Shaping a minibinder against ferredoxin

The surface our binder covers, on a ferredoxin from Pseudomonadota, runs across several strands and out onto the neighbouring helices and loops. It offers exposed aromatic rings, accessible backbone groups and a scattering of charges. The binder, 94 residues long, meets it with two helices and the loop between them.

Here is the target: MYVILTNKPGQFHTEAGPEFEVVEEYDYLFYGQRKAIYQIAALRGEAKVAIVEEGPGAVVNHVPSKFLEKFESLQGARDALTDLTRFGSMQAELVRRDA

And here is the starting binder: SETEREFLKFRRIAERKINLQRKEREKTGMLLSKLQIAYLASYVKPAAFNFIVFLYNMYKEGKISLKEFENYKKEVIKLYKELLKVLYKYEKPN

In silico complex, binder last:
């Protein structure tokens, strides 16, 4: 099973334990501006992902992986990212960081 | 139409997330912090924004009327607000 982890520079990022194996990472660009970093991770077993606020007085929260949408294949997760970010011919791009 | 196909795509994304959150919360009763709510909503929020930008482009190109633009926009906002309603139902007290 695969999940999509969301990171928004300047706001928060995710830190995931050994149950998560990040296999792909994308910069999400909207009209040339990075709006998020998405990670596709293989999930071995249910766990929690740490959501770490950025900035002064940062708070850490945990989100159980059962609240995350699951995809049966890597391609299914890739397709979901495209569907989430792109409508029509607008300039919304996913640029793979680890390719 | 292209606009209807793209709307159905957005609606499927939003409804899958809404249904997941409703099901898991009803099962567990887990309370959520504001950060957890923001994280769980962060998946659909850019999709809603991007679809509204797409709608505006379709309106500018004369492919949909102003009334069609406003109706689709209302439907998108309704779906996003429904997700927030599900999430905030389980917000931790301050």
């Amino acid at each position: 099973m695969y999940v999509i982890l969301t990171n928004k520079p300047g706001q928060f990022h995710t830190e995931a334990g050994p149950e998560f194996e990040v296999v792909e990472e994308y910069d999400y660009l909207f009209y040339g501006q990075r709006k998020a970093i998405y990670q596709i991770a293989a999930l071995r077993g249910e766990a929690k992902v740490a959501i770490v606020e950025e900035g002064p007085g940062a708070v850490v929260n945990h989100v159980p992986s059962k609240f995350l949408e699951k995809f049966e294949s890597l391609q299914g997760a890739r397709d979901a990212l495209t569907d989430l970010t792109r409508f029509g011919s607008m300039q919304a791009e996913l640029v793979r960081r680890d390719a | 139409s292209e606009t209807e196909r793209e709307f159905l795509k957005f609606r499927r994304i939003a409804e899958r997330k809404i249904n997941l959150q409703r099901k898991e919360r009803e099962k567990t009763g887990m309370l959520l912090s504001k950060l957890q709510i923001a994280y769980l909503a962060s998946y659909v929020k850019p999709a809603a924004f991007n679809f509204i930008v797409f709608l505006y482009n379709m309106y500018k190109e004369g492919k949909i009327s102003l009334k069609e633009f406003e109706n689709y926009k209302k439907e998108v906002i309704k779906l996003y607000k429904e997700l927030l309603k599900v999430l905030y139902k389980y917000e931790k007290p301050n």

All the structures and changes in binding that follow are computed, and none is measured in the lab. We compare each substitution with the reference, meaning the best design so far, beginning with the starting binder.

1. We begin with F54Y, in the binder's second helix, and predicted binding is essentially unchanged. Either ring lies against target F87 and G88, so the added hydroxyl seems to offer little. We keep phenylalanine.

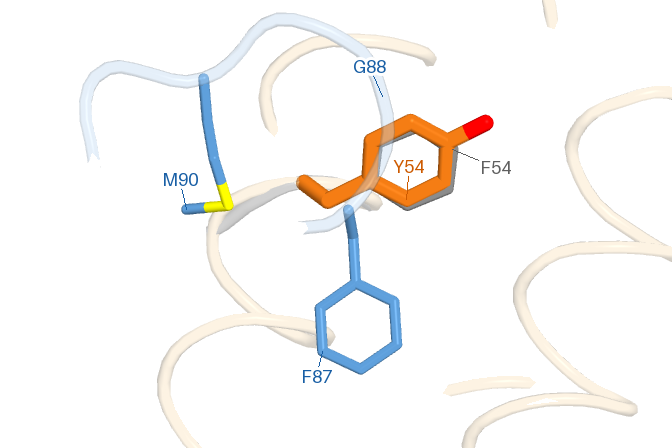
F54Y, with the old side chain in gray, the new one in orange, and target F87, G88 and M90 in blue. In every panel, a dashed line is a polar contact in that particular model; the text goes by what most predictions agree on, which may be fewer bonds.

2. A47V, on the same helix, ranks about level with the reference. Alanine touches target L84 and F87, whereas valine keeps only L84. Other contacts come and go, apparently with no net benefit, and alanine stays.

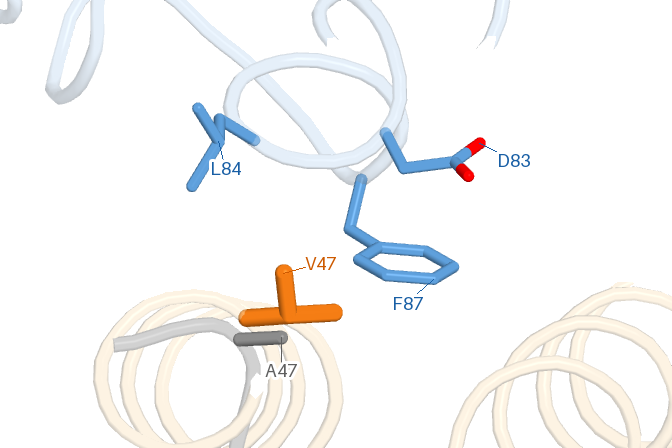
A47V beside target D83, L84 and F87.

3. In the connecting loop, S33L is expected to reduce affinity sharply. Serine forms a hydrogen bond with target N61, which leucine only grazes. A bulkier side chain with no hydroxyl probably suits this polar spot poorly, and we set it aside.

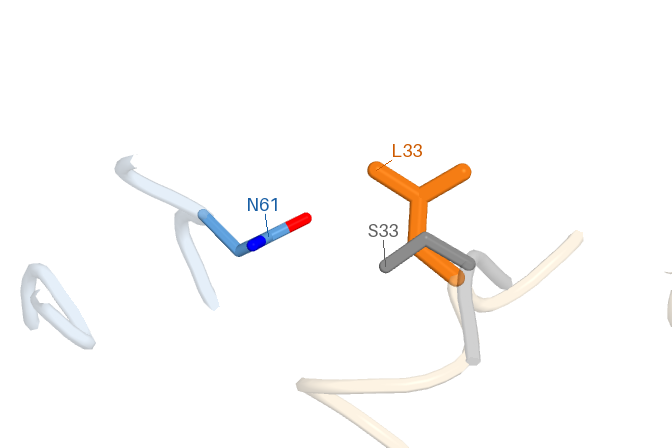
S33L with target N61.

4. Back in the second helix, P46E is predicted to bind more tightly. Proline hardly reaches target Y38 and L84. Glutamate forms salt bridges with target K8 and K35, hydrogen bonds to Y28, and rests against Y28 and L84. Binder Y43 and N50 also gain hydrogen bonds to the target backbone, and binder K17 pairs with target E69, although binder A47 loses its packing. The gain may come from a longer polar side chain, from removing a helical proline, or from both. This becomes the reference.

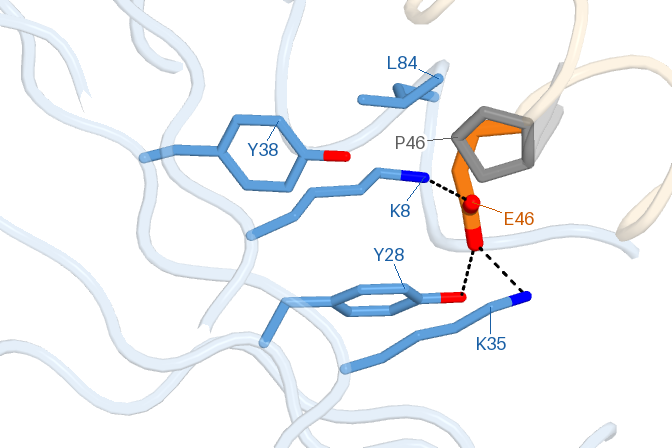
P46E among target K8, Y28, K35, Y38 and L84.

5. One turn along, N50H leaves predicted binding about where it is. Histidine preserves asparagine's hydrogen bonds to target Y28 and the L84 backbone, which may be why it is tolerated. It adds packing on target Y28, F30 and T85 but leaves M90, and binder E46 loses its bridge to target K35. The reference stands.

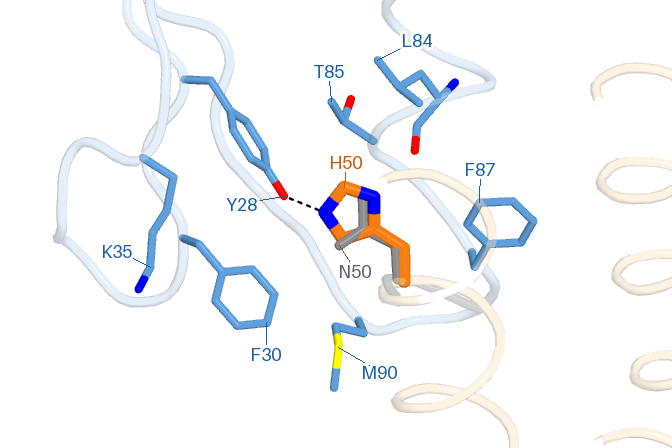
N50H with target Y28, F30, L84, T85 and F87.

6. Next door, F49V is expected to hurt binding badly. In the reference, phenylalanine lies against target F30. The variant cannot be placed reliably on the target, so we can only infer that valine is too short to replace that aromatic contact. We retain the ring.

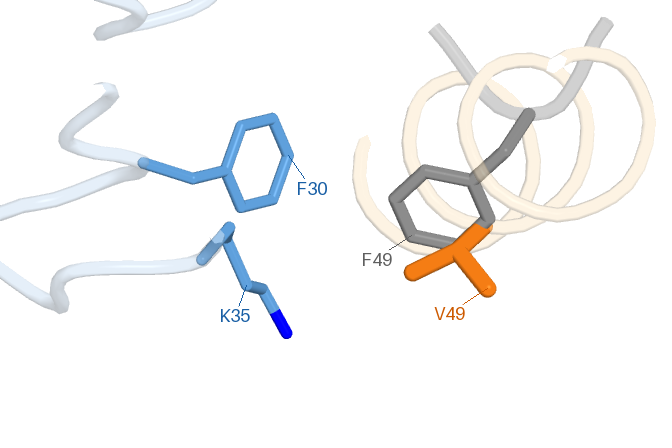
F49V near target F30 and K35.

7. Moving to the first helix, Q21M ranks much the same as the reference. Glutamine's hydrogen bond to the backbone of target F67 gives way to methionine packing on that residue. Binder K17 leaves target E69 and bonds to the F67 backbone, perhaps compensating. Glutamine remains.

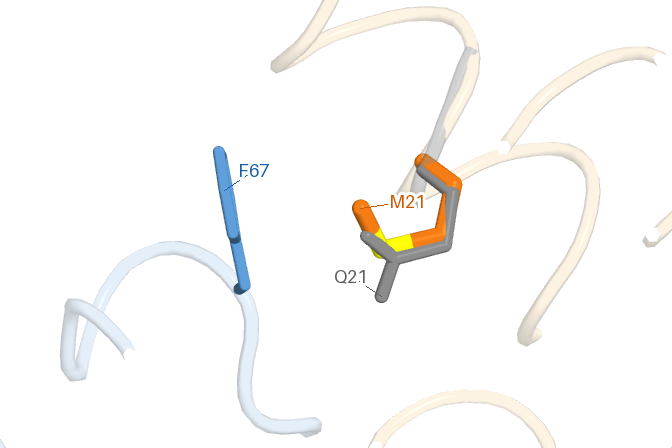
Q21M next to target F67.

8. With S33M, in the loop, predicted binding is greatly reduced. No dependable arrangement of the complex emerges, so we have no new contacts to read. Like leucine, methionine is larger than serine and lacks the hydroxyl that bonds to target N61, which suggests a shared cause. Serine stays.

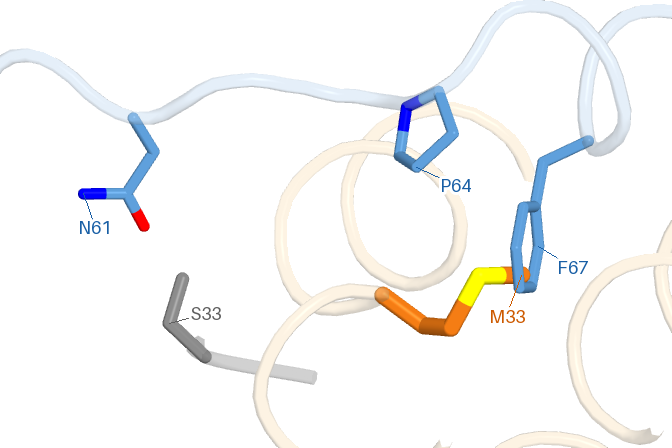
S33M laid onto the reference's pose, with target N61, P64 and F67.

9. Late in the first helix, R25L is expected to enhance affinity. Both side chains lean on target F67, but leucine plausibly covers the ring with less flexibility and no charge to accommodate. The improvement comes even though binder K17 loses its salt bridge to target E69 and binder L40 parts from target V63. We carry it forward with P46E.

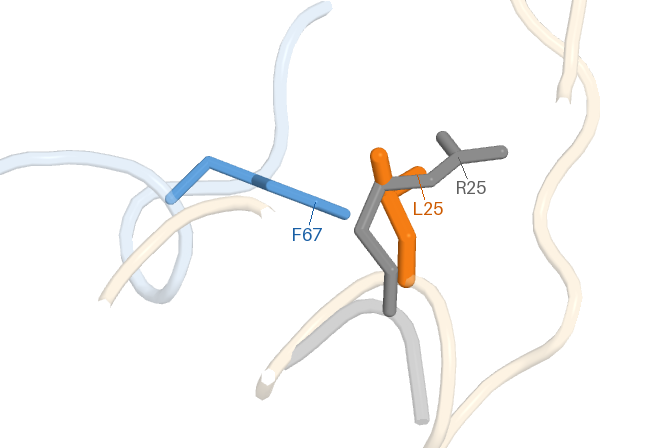
R25L against target F67.

10. On the same helix, K17H ranks higher than the reference. Lysine by now only brushes target F67, whereas histidine makes a hydrogen bond to target E69. The shorter, stiffer side chain may hold its donor in a better place. The reference is now P46E+R25L+K17H.

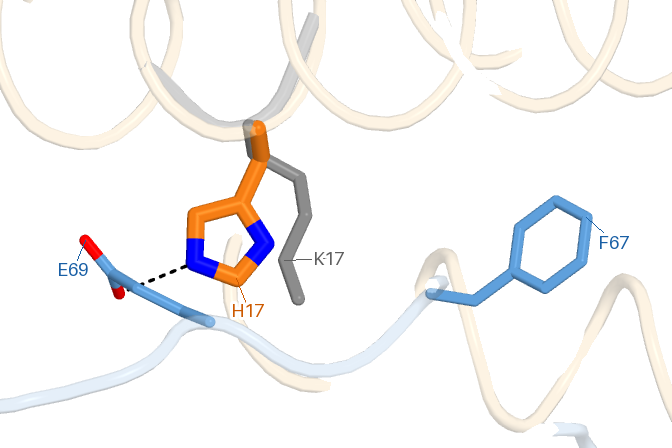
K17H with target F67 and E69.

11. Earlier in that helix, K9E is predicted to bind more weakly. Lysine lies along target D83 and F87 and hydrogen bonds to the R86 backbone. Glutamate touches R86 but loses those interactions and brings its negative charge close to D83. A new salt bridge from binder E6 to target R86 apparently cannot make up the difference, so we keep lysine.

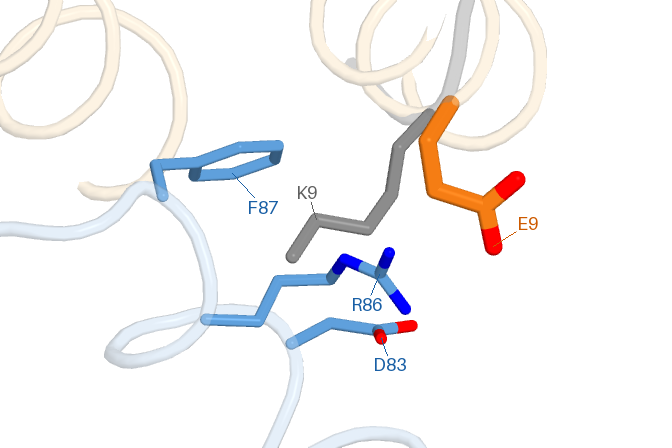
K9E facing target D83, R86 and F87.

12. N50E, in the second helix, ranks far lower. Glutamate still bonds to target Y28 and packs among the target's aromatic rings, but the hydrogen bond to the L84 backbone is gone. Asparagine and histidine can donate to a backbone carbonyl, and a carboxylate cannot, which may explain the drop. It may also repel binder E46, which loses its packing on target Y28 and L84. We stay with asparagine.

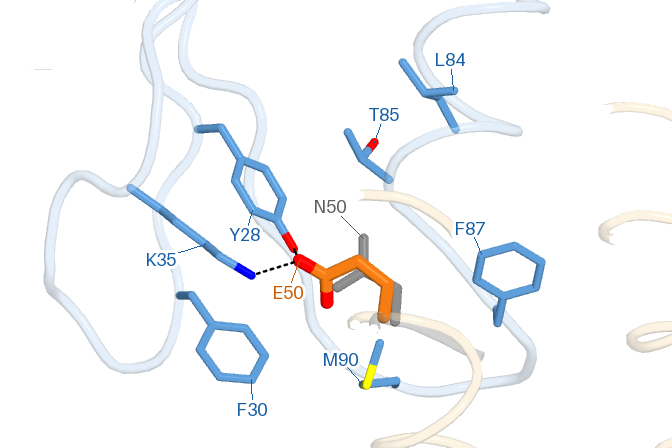
N50E amid target Y28, F30, L84 and F87.

13. A turn away, E46Q makes no appreciable difference to predicted binding. The salt bridges to target K8 and K35 disappear, as does the hydrogen bond to Y28, yet glutamine bonds to K8 and still rests on Y28 and L84. So the advantage over proline probably does not require a charge. Glutamate remains in the reference.

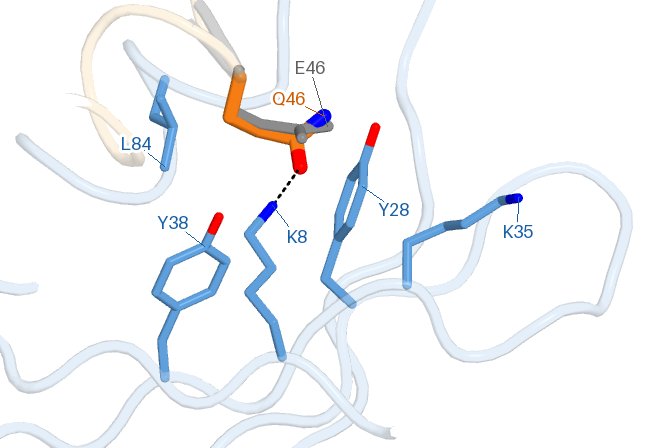
E46Q with target K8, Y28, K35 and L84.

14. R22K, in the first helix, is expected neither to help nor to hurt. Neither side chain keeps up a contact with the target, and the positive charge is conserved. We leave arginine in place.

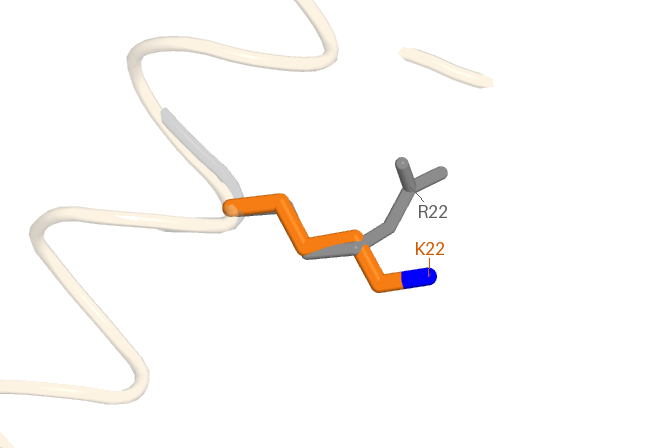
R22K, with no target residue near enough to draw.

15. Also in the first helix, I13F is predicted to bind much more weakly. Isoleucine sits against target D83, while phenylalanine reaches L84. Binder Y43 loses its hold on target L84 and the A80 backbone, bonding instead to T6 and the I4 backbone. The larger ring seems to displace this tyrosine, and we do not adopt it.

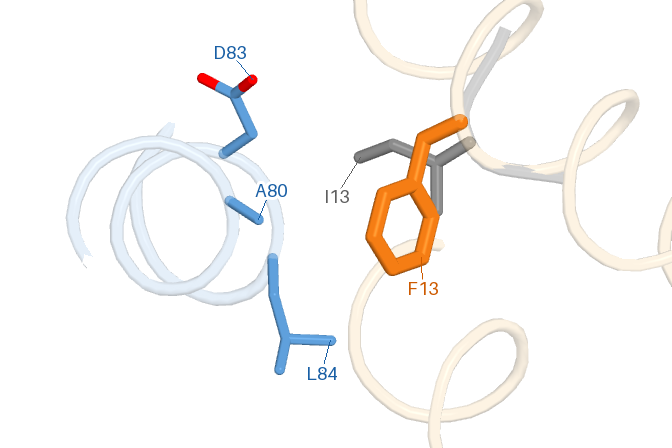
I13F alongside target A80, D83 and L84.

16. One turn earlier, K9N is expected to reduce affinity. Asparagine scarcely reaches target D83, R86 and F87, all of which lysine engages, and a new salt bridge from binder R12 to target D83 does not appear to compensate. Since a neutral replacement also ranks lower, repulsion is unlikely to be the whole story for K9E. Lysine stays.

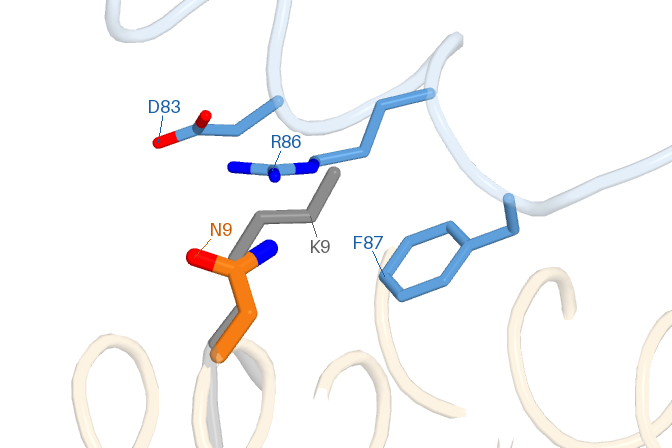
K9N near target D83, R86 and F87.

The best design of the series is therefore P46E+R25L+K17H, which ranks far above the start and has a confidently predicted interface.

Its sequence is: SETEREFLKFRRIAERHINLQRKELEKTGMLLSKLQIAYLASYVKEAAFNFIVFLYNMYKEGKISLKEFENYKKEVIKLYKELLKVLYKYEKPN

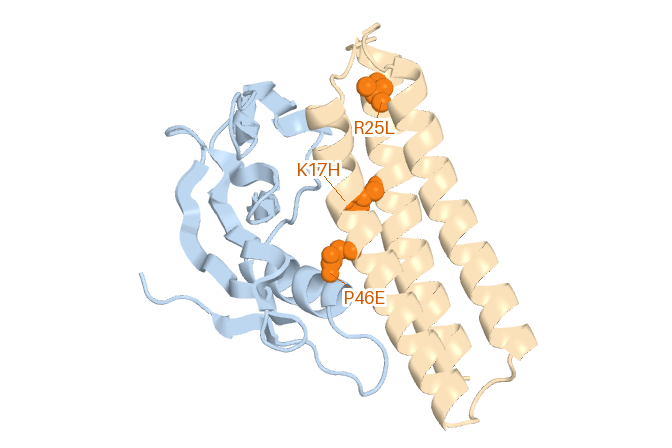
The whole final complex, with the target in pale blue, the binder in pale orange, and the side chains of P46E+R25L+K17H as orange spheres.

So what does this target want from a binder? The predictions favor nonpolar cover for its exposed rings, with leucine at binder position 25 against target F67 and phenylalanine at 49 against target F30. At binder position 54, either phenylalanine or tyrosine serves against target F87.

They also favor polar side chains of the right reach. On the binder, that means a small serine at 33 for target N61, histidine at 17 for target E69, and a long, positive lysine at 9 beside target D83. Binder position 46 takes glutamate or glutamine toward target K8, and position 50 takes a donor, asparagine or histidine, toward the backbone of target L84.

What they disfavor in the binder is hydrophobic bulk at 33, a large ring at 13, a short side chain at 9 or 49, and negative charge at 9 or 50.